Editing a minibinder against a PA2169 family protein

The target is a PA2169 family four-helix-bundle protein from Rhodanobacter.

Target sequence: MTTILAGTICNPLIRRGIDLCRLYRRAASAVNEPGLRAVLEEDAQTLAAVIADVQHEVEQAGGEPRTRGSWRAALRWRLFETMAHAGTRRDSTWIRELAQDEAALLRAFERAIAGLPEAFAKGLRRQLPRLRGIHLDMHELASHARS

Starting binder sequence: RRRSSLFKKAYKDTLKRFKSELDKLRKELRRARKSGDGEEIADVKDDIDLVLFDIKALRRAYRAYVAADDDDDGDDGGGRRRRRRRRRRRRRRR

Every structure and every effect on binding described here comes from computation, not from experiment.

What happens when the binder's first helix receives R3→M/F7→Y? R3 only grazes target A86, while F7 rests against target T82, M83 and A86. The predicted effect is neutral, so the starting design remains the incumbent, the best so far. M3 finds no lasting partner, and Y7 keeps T82 and M83, suggesting that either aromatic ring can cover this patch.

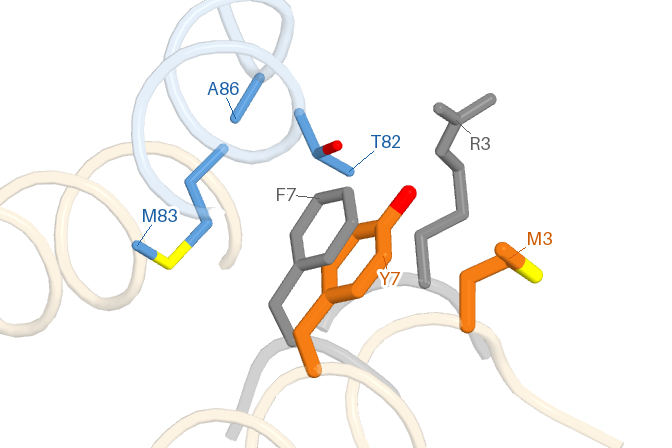
R3→M/F7→Y near target T82, M83 and A86, with old side chains gray, new ones orange and target residues blue. Throughout, dashed lines are the polar contacts of just the one model drawn; a bond that most other predictions lack is treated as absent in the text.

How does the second helix respond to L58→Y, where the leucine lies against target R76? The variant underperforms badly in silico and is dropped. It cannot be placed on the target with confidence, so there are no new contacts to read. Perhaps the long, rigid ring does not fit the space that leucine fills.

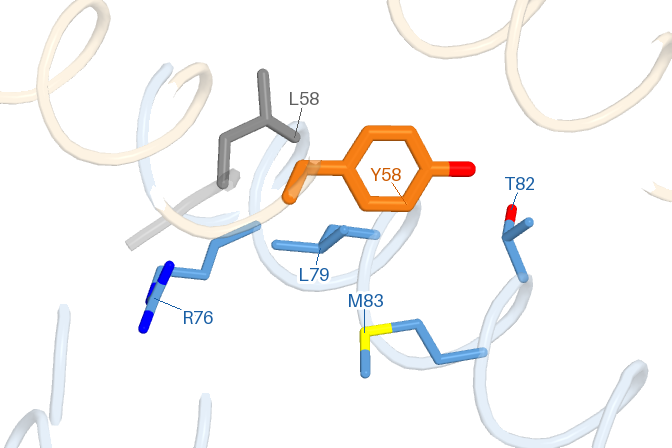
L58→Y with target R76, L79, T82 and M83.

What about A61→R, replacing a methyl group that touches target F80? The calculation strongly disfavors it, and no reliable complex emerges. A plausible reason is that it brings a positive charge to a largely greasy patch close to target R76.

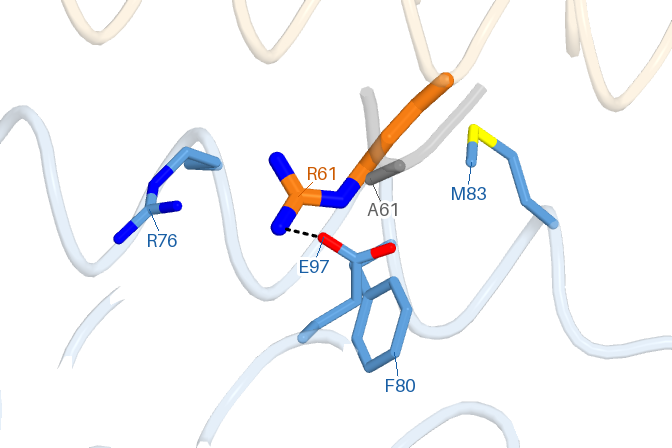
A61→R with target R76, F80, M83 and E97.

One turn earlier, binder A57 touches target R76. What does A57→E do? The predicted effect is strongly negative, and the binder's placement is uncertain. Glutamate might have paired with the arginine, but it may be too long for the site, or repelled by nearby target E97 and D101.

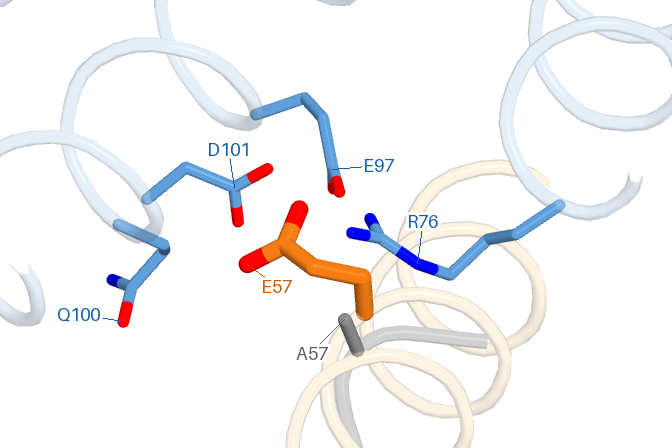
A57→E, overlaid on the earlier design's pose, with target R76, E97, Q100 and D101.

What follows from D71→Y, given that the aspartate forms a salt bridge with target R89? The calculation has no real preference, and the incumbent stays. Tyrosine lies against R89 instead. Either this contact compensates for the charge pair, or neither matters much.

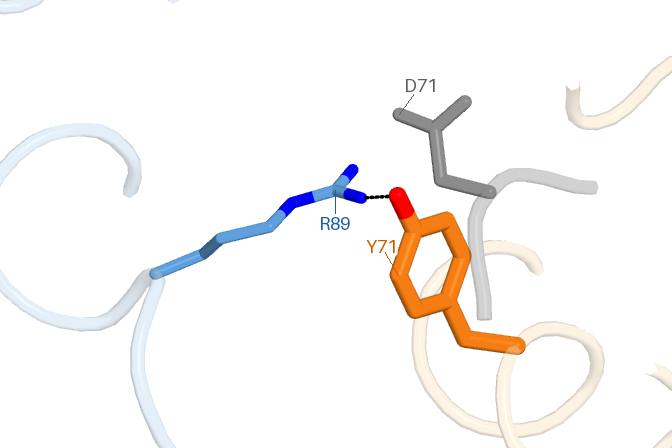
D71→Y beside target R89, with the old binder overlaid on the new pose.

How does the binder take R3→P, at the residue that brushes target A86? It performs about as before in silico, and the edit is left behind. Proline makes no stable contact. Although it often disrupts helices, it probably costs little this close to the start of the chain.

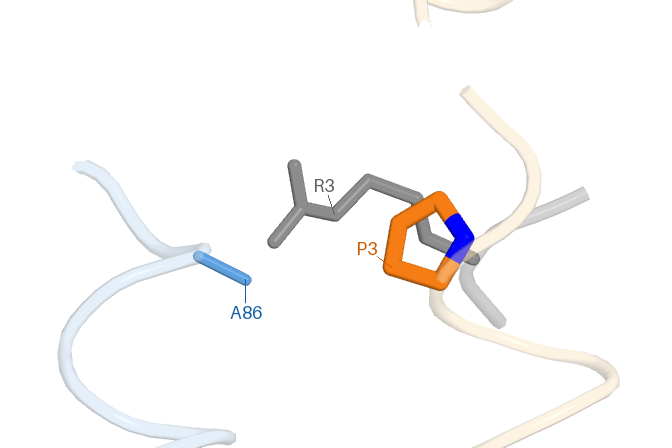
R3→P near target A86.

Binder L50 sits against target R15 and R16. What comes of L50→R? The predicted effect is negligible, and leucine stays. The new arginine still touches R16 but lies near the like charges of target R15, R16 and R72, while binder R60 loses its salt bridge to target D101. The contacts do not explain why this is tolerated.

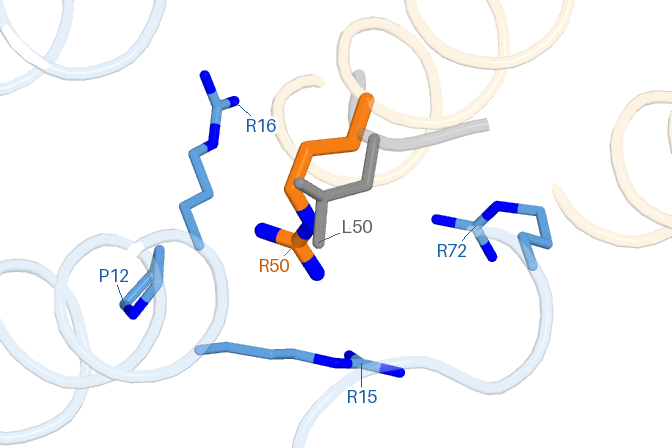
L50→R with target P12, R15, R16 and R72.

What does the charge reversal E39→K do to a residue touching target I4? The calculation rates the two designs about equally, so the incumbent stands. Lysine keeps the I4 contact, and binder R17 now reaches target W71. Both side chains have a hydrocarbon stem, which may matter more to an isoleucine than the charge at the tip.

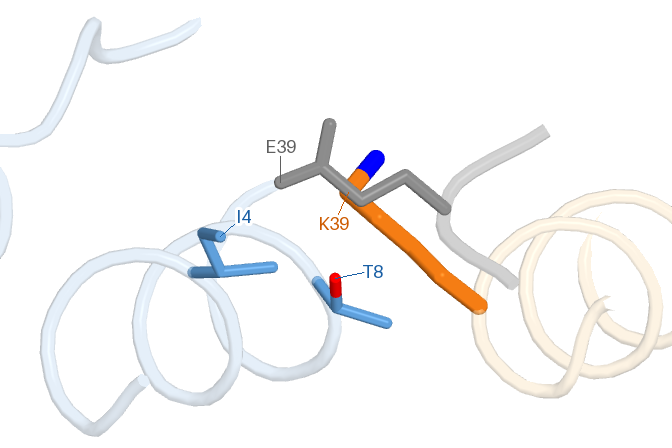
E39→K with target I4 and T8.

And if D71→K reverses the charge on the binder's side of the salt bridge with target R89? The predicted effect is neutral, and the edit is not kept. Lysine has no persistent partner. Together with the tyrosine result, this suggests that the bridge contributes little.

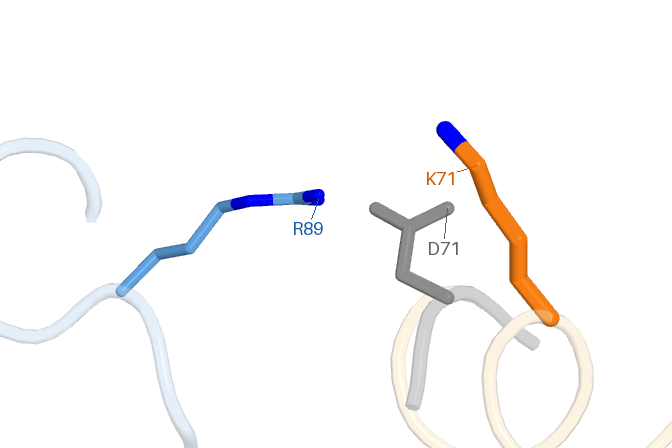
D71→K beside target R89, with the old binder overlaid on the new pose.

Binder A64 has no regular contact with the target. What does A64→V change? In silico, very little, and the incumbent is unchanged. Valine just skims target M83, apparently burying too little surface to count.

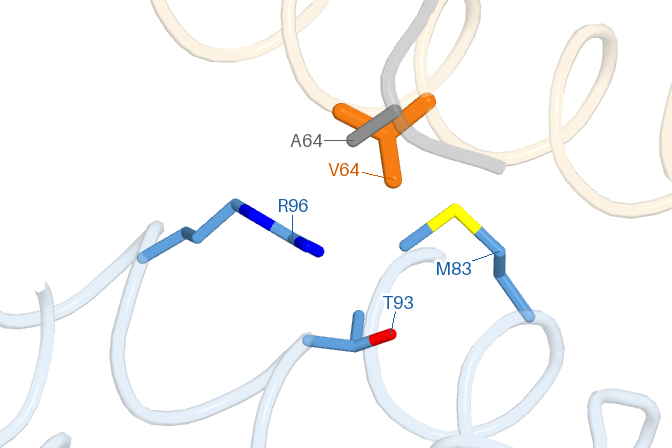
A64→V with target M83, T93 and R96.

Next door, binder Y65 leans on target M83. How does Y65→V fare? The calculation is essentially indifferent, and tyrosine stays. Valine touches both target F80 and M83, so a smaller nonpolar group seems enough here.

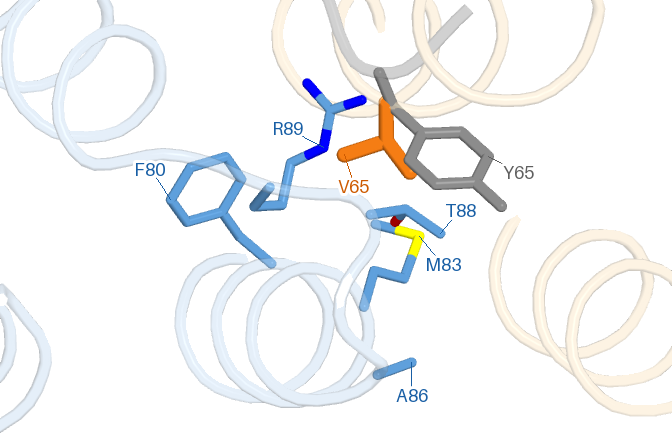
Y65→V with target F80, M83, A86, T88 and R89.

What is the effect of R60→F, where the arginine touches target Q100 and forms a salt bridge with target D101? The variant is heavily disfavored by the calculation and yields no dependable binding arrangement. A nonpolar ring probably suits this polar, acidic stretch poorly. Loss of the D101 bridge alone is an unlikely explanation, since L50→R lost it without a clear cost.

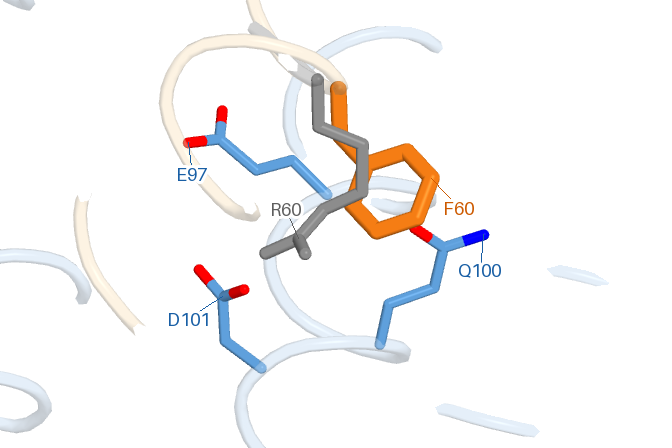
R60→F with target E97, Q100 and D101.

This step makes the paired edit A57→S/A61→Y, at the alanines touching target R76 and F80 respectively. What results? The pair outperforms the incumbent by a wide margin in silico and takes its place. S57 stays against R76 and hydrogen bonds to it. Y61 nestles among target R76, L79, F80, M83 and E97, with hydrogen bonds to R76 and E97. Binder F7 and T14 gain contact with target L79, and binder R17 with target W71, while the F7 contact with A86 and the R60 bridge to D101 disappear.

Tyrosine plausibly suits this mixed site because its ring covers nonpolar surface while its hydroxyl serves polar neighbors. Position 61 evidently has room, so the arginine tried there probably suffered from its charge or shape more than its size. Serine, unlike glutamate, keeps position 57 small and uncharged. Because the edits arrive together, neither can claim the gain alone.

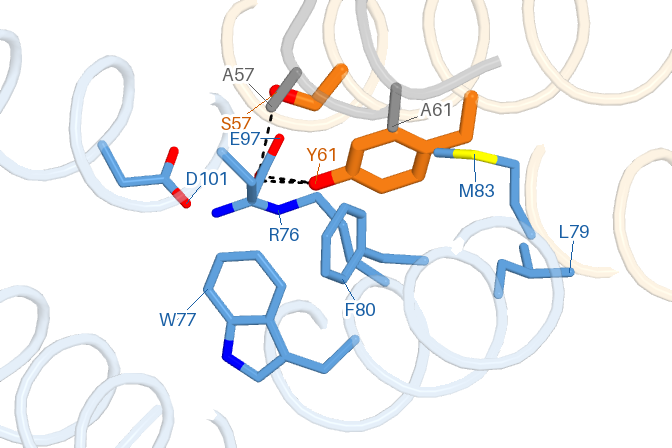
A57→S/A61→Y with target R76, L79, F80, M83 and E97.

In the new incumbent, binder T14 touches target L75 and L79. What happens with T14→Y? The predicted effect is sharply negative, with no trustworthy placement, and threonine stays. The helices may approach too closely here to admit a ring.

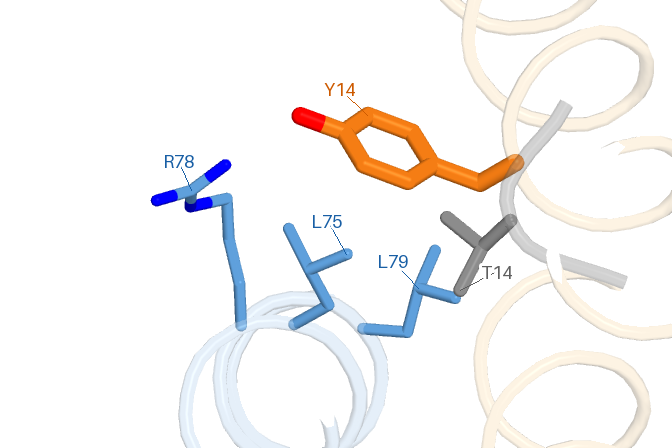
T14→Y, overlaid on the earlier design's pose, with target L75, R78 and L79.

What of R3→L, now that binder R3 has no settled contact with the target? The calculation sees no meaningful difference, and the edit is set aside. Leucine makes no lasting contact either. Like methionine and proline, it suggests that this position lies outside the working interface.

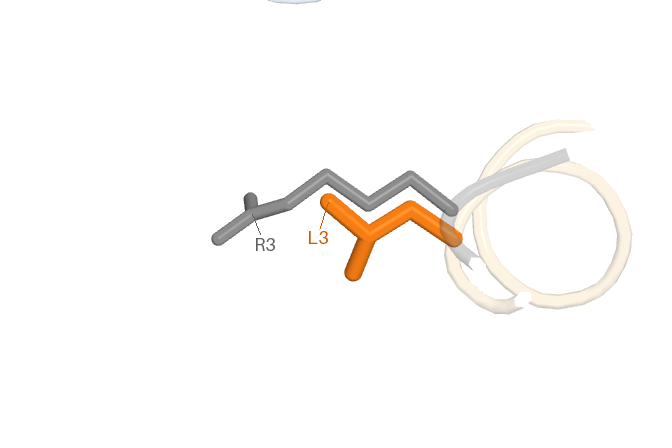
R3→L, with no target residue close enough to be drawn.

Binder V51 rests on target R72. Where does V51→A lead? It is clearly favored by the calculation and joins S57 and Y61 in the incumbent. Alanine still touches R72. Binder D43 and D46 now form salt bridges with target R15, replacing the one from binder D47, and binder E39 meets target T8. Binder T14 and R17 lose touch with target L75 and W71 respectively. The smaller side chain may let the helix settle so that its acids meet the target's arginines more effectively.

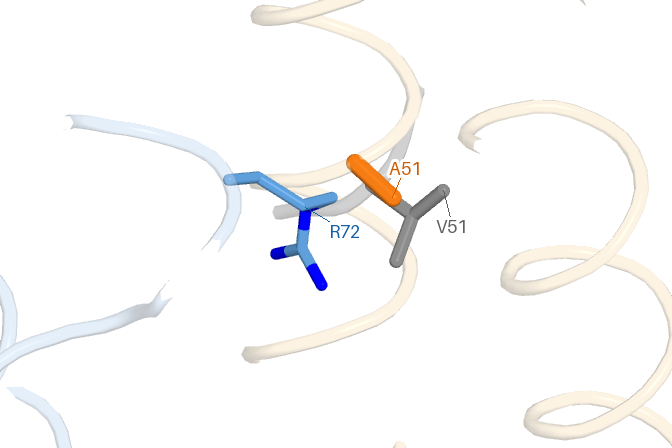
V51→A beside target R72.

What does K12→A/L50→M bring, when binder K12 has no sustained target contact and binder L50 touches target R16? The predicted effect is about nil, and neither edit is carried forward. A12 remains uninvolved, and M50 keeps the R16 contact. A salt bridge appears between binder D43 and target R66 without evident benefit. Leucine, arginine and methionine all reach R16, so a long aliphatic stretch may be all that position 50 needs.

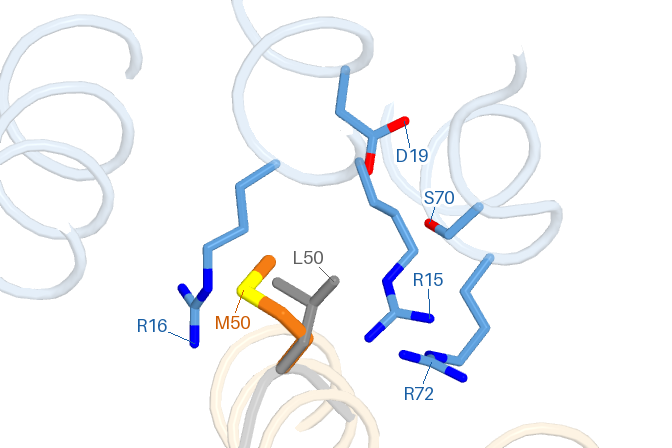
L50→M with target R15, R16, D19, S70 and R72.

The best design overall carries V51→A/A57→S/A61→Y. It far outperforms the start in silico, and its interface is predicted with confidence.

Final binder sequence: RRRSSLFKKAYKDTLKRFKSELDKLRKELRRARKSGDGEEIADVKDDIDLALFDIKSLRRYYRAYVAADDDDDGDDGGGRRRRRRRRRRRRRRR

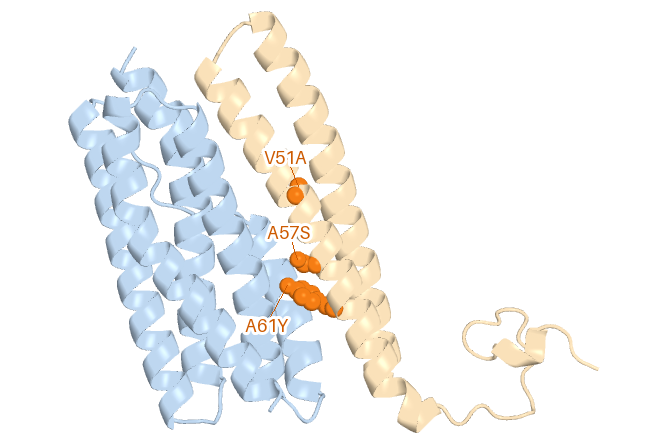
The final complex, with the target pale blue, the binder pale orange and side chains that differ from the start as orange spheres.

What, then, does this target want? The predictions favor nonpolar cover for target W71, L75, L79, F80 and M83, supplied chiefly by binder F7, F18, L58 and Y61. Tyrosine at 61, accompanied by serine at 57, also offers hydrogen bonds to target R76 and E97. Small side chains are favored at binder positions 51 and 57, and a compact one at 14.

The modelled interface also matches charges. Binder D43 and D46 pair with target R15, D46 also with R16, D47 and D54 with R72, and D54 also with R76, although none of these acids is tested by an edit. Binder R60, which now bridges to target E97, appears to need its polar, positive character.

The predictions argue against tyrosine at binder positions 14 and 58, glutamate at 57, phenylalanine at 60 and arginine at 61. Positions 3, 12, 39, 50, 64, 65 and 71 tolerate the edits tried but show no computed gain from them.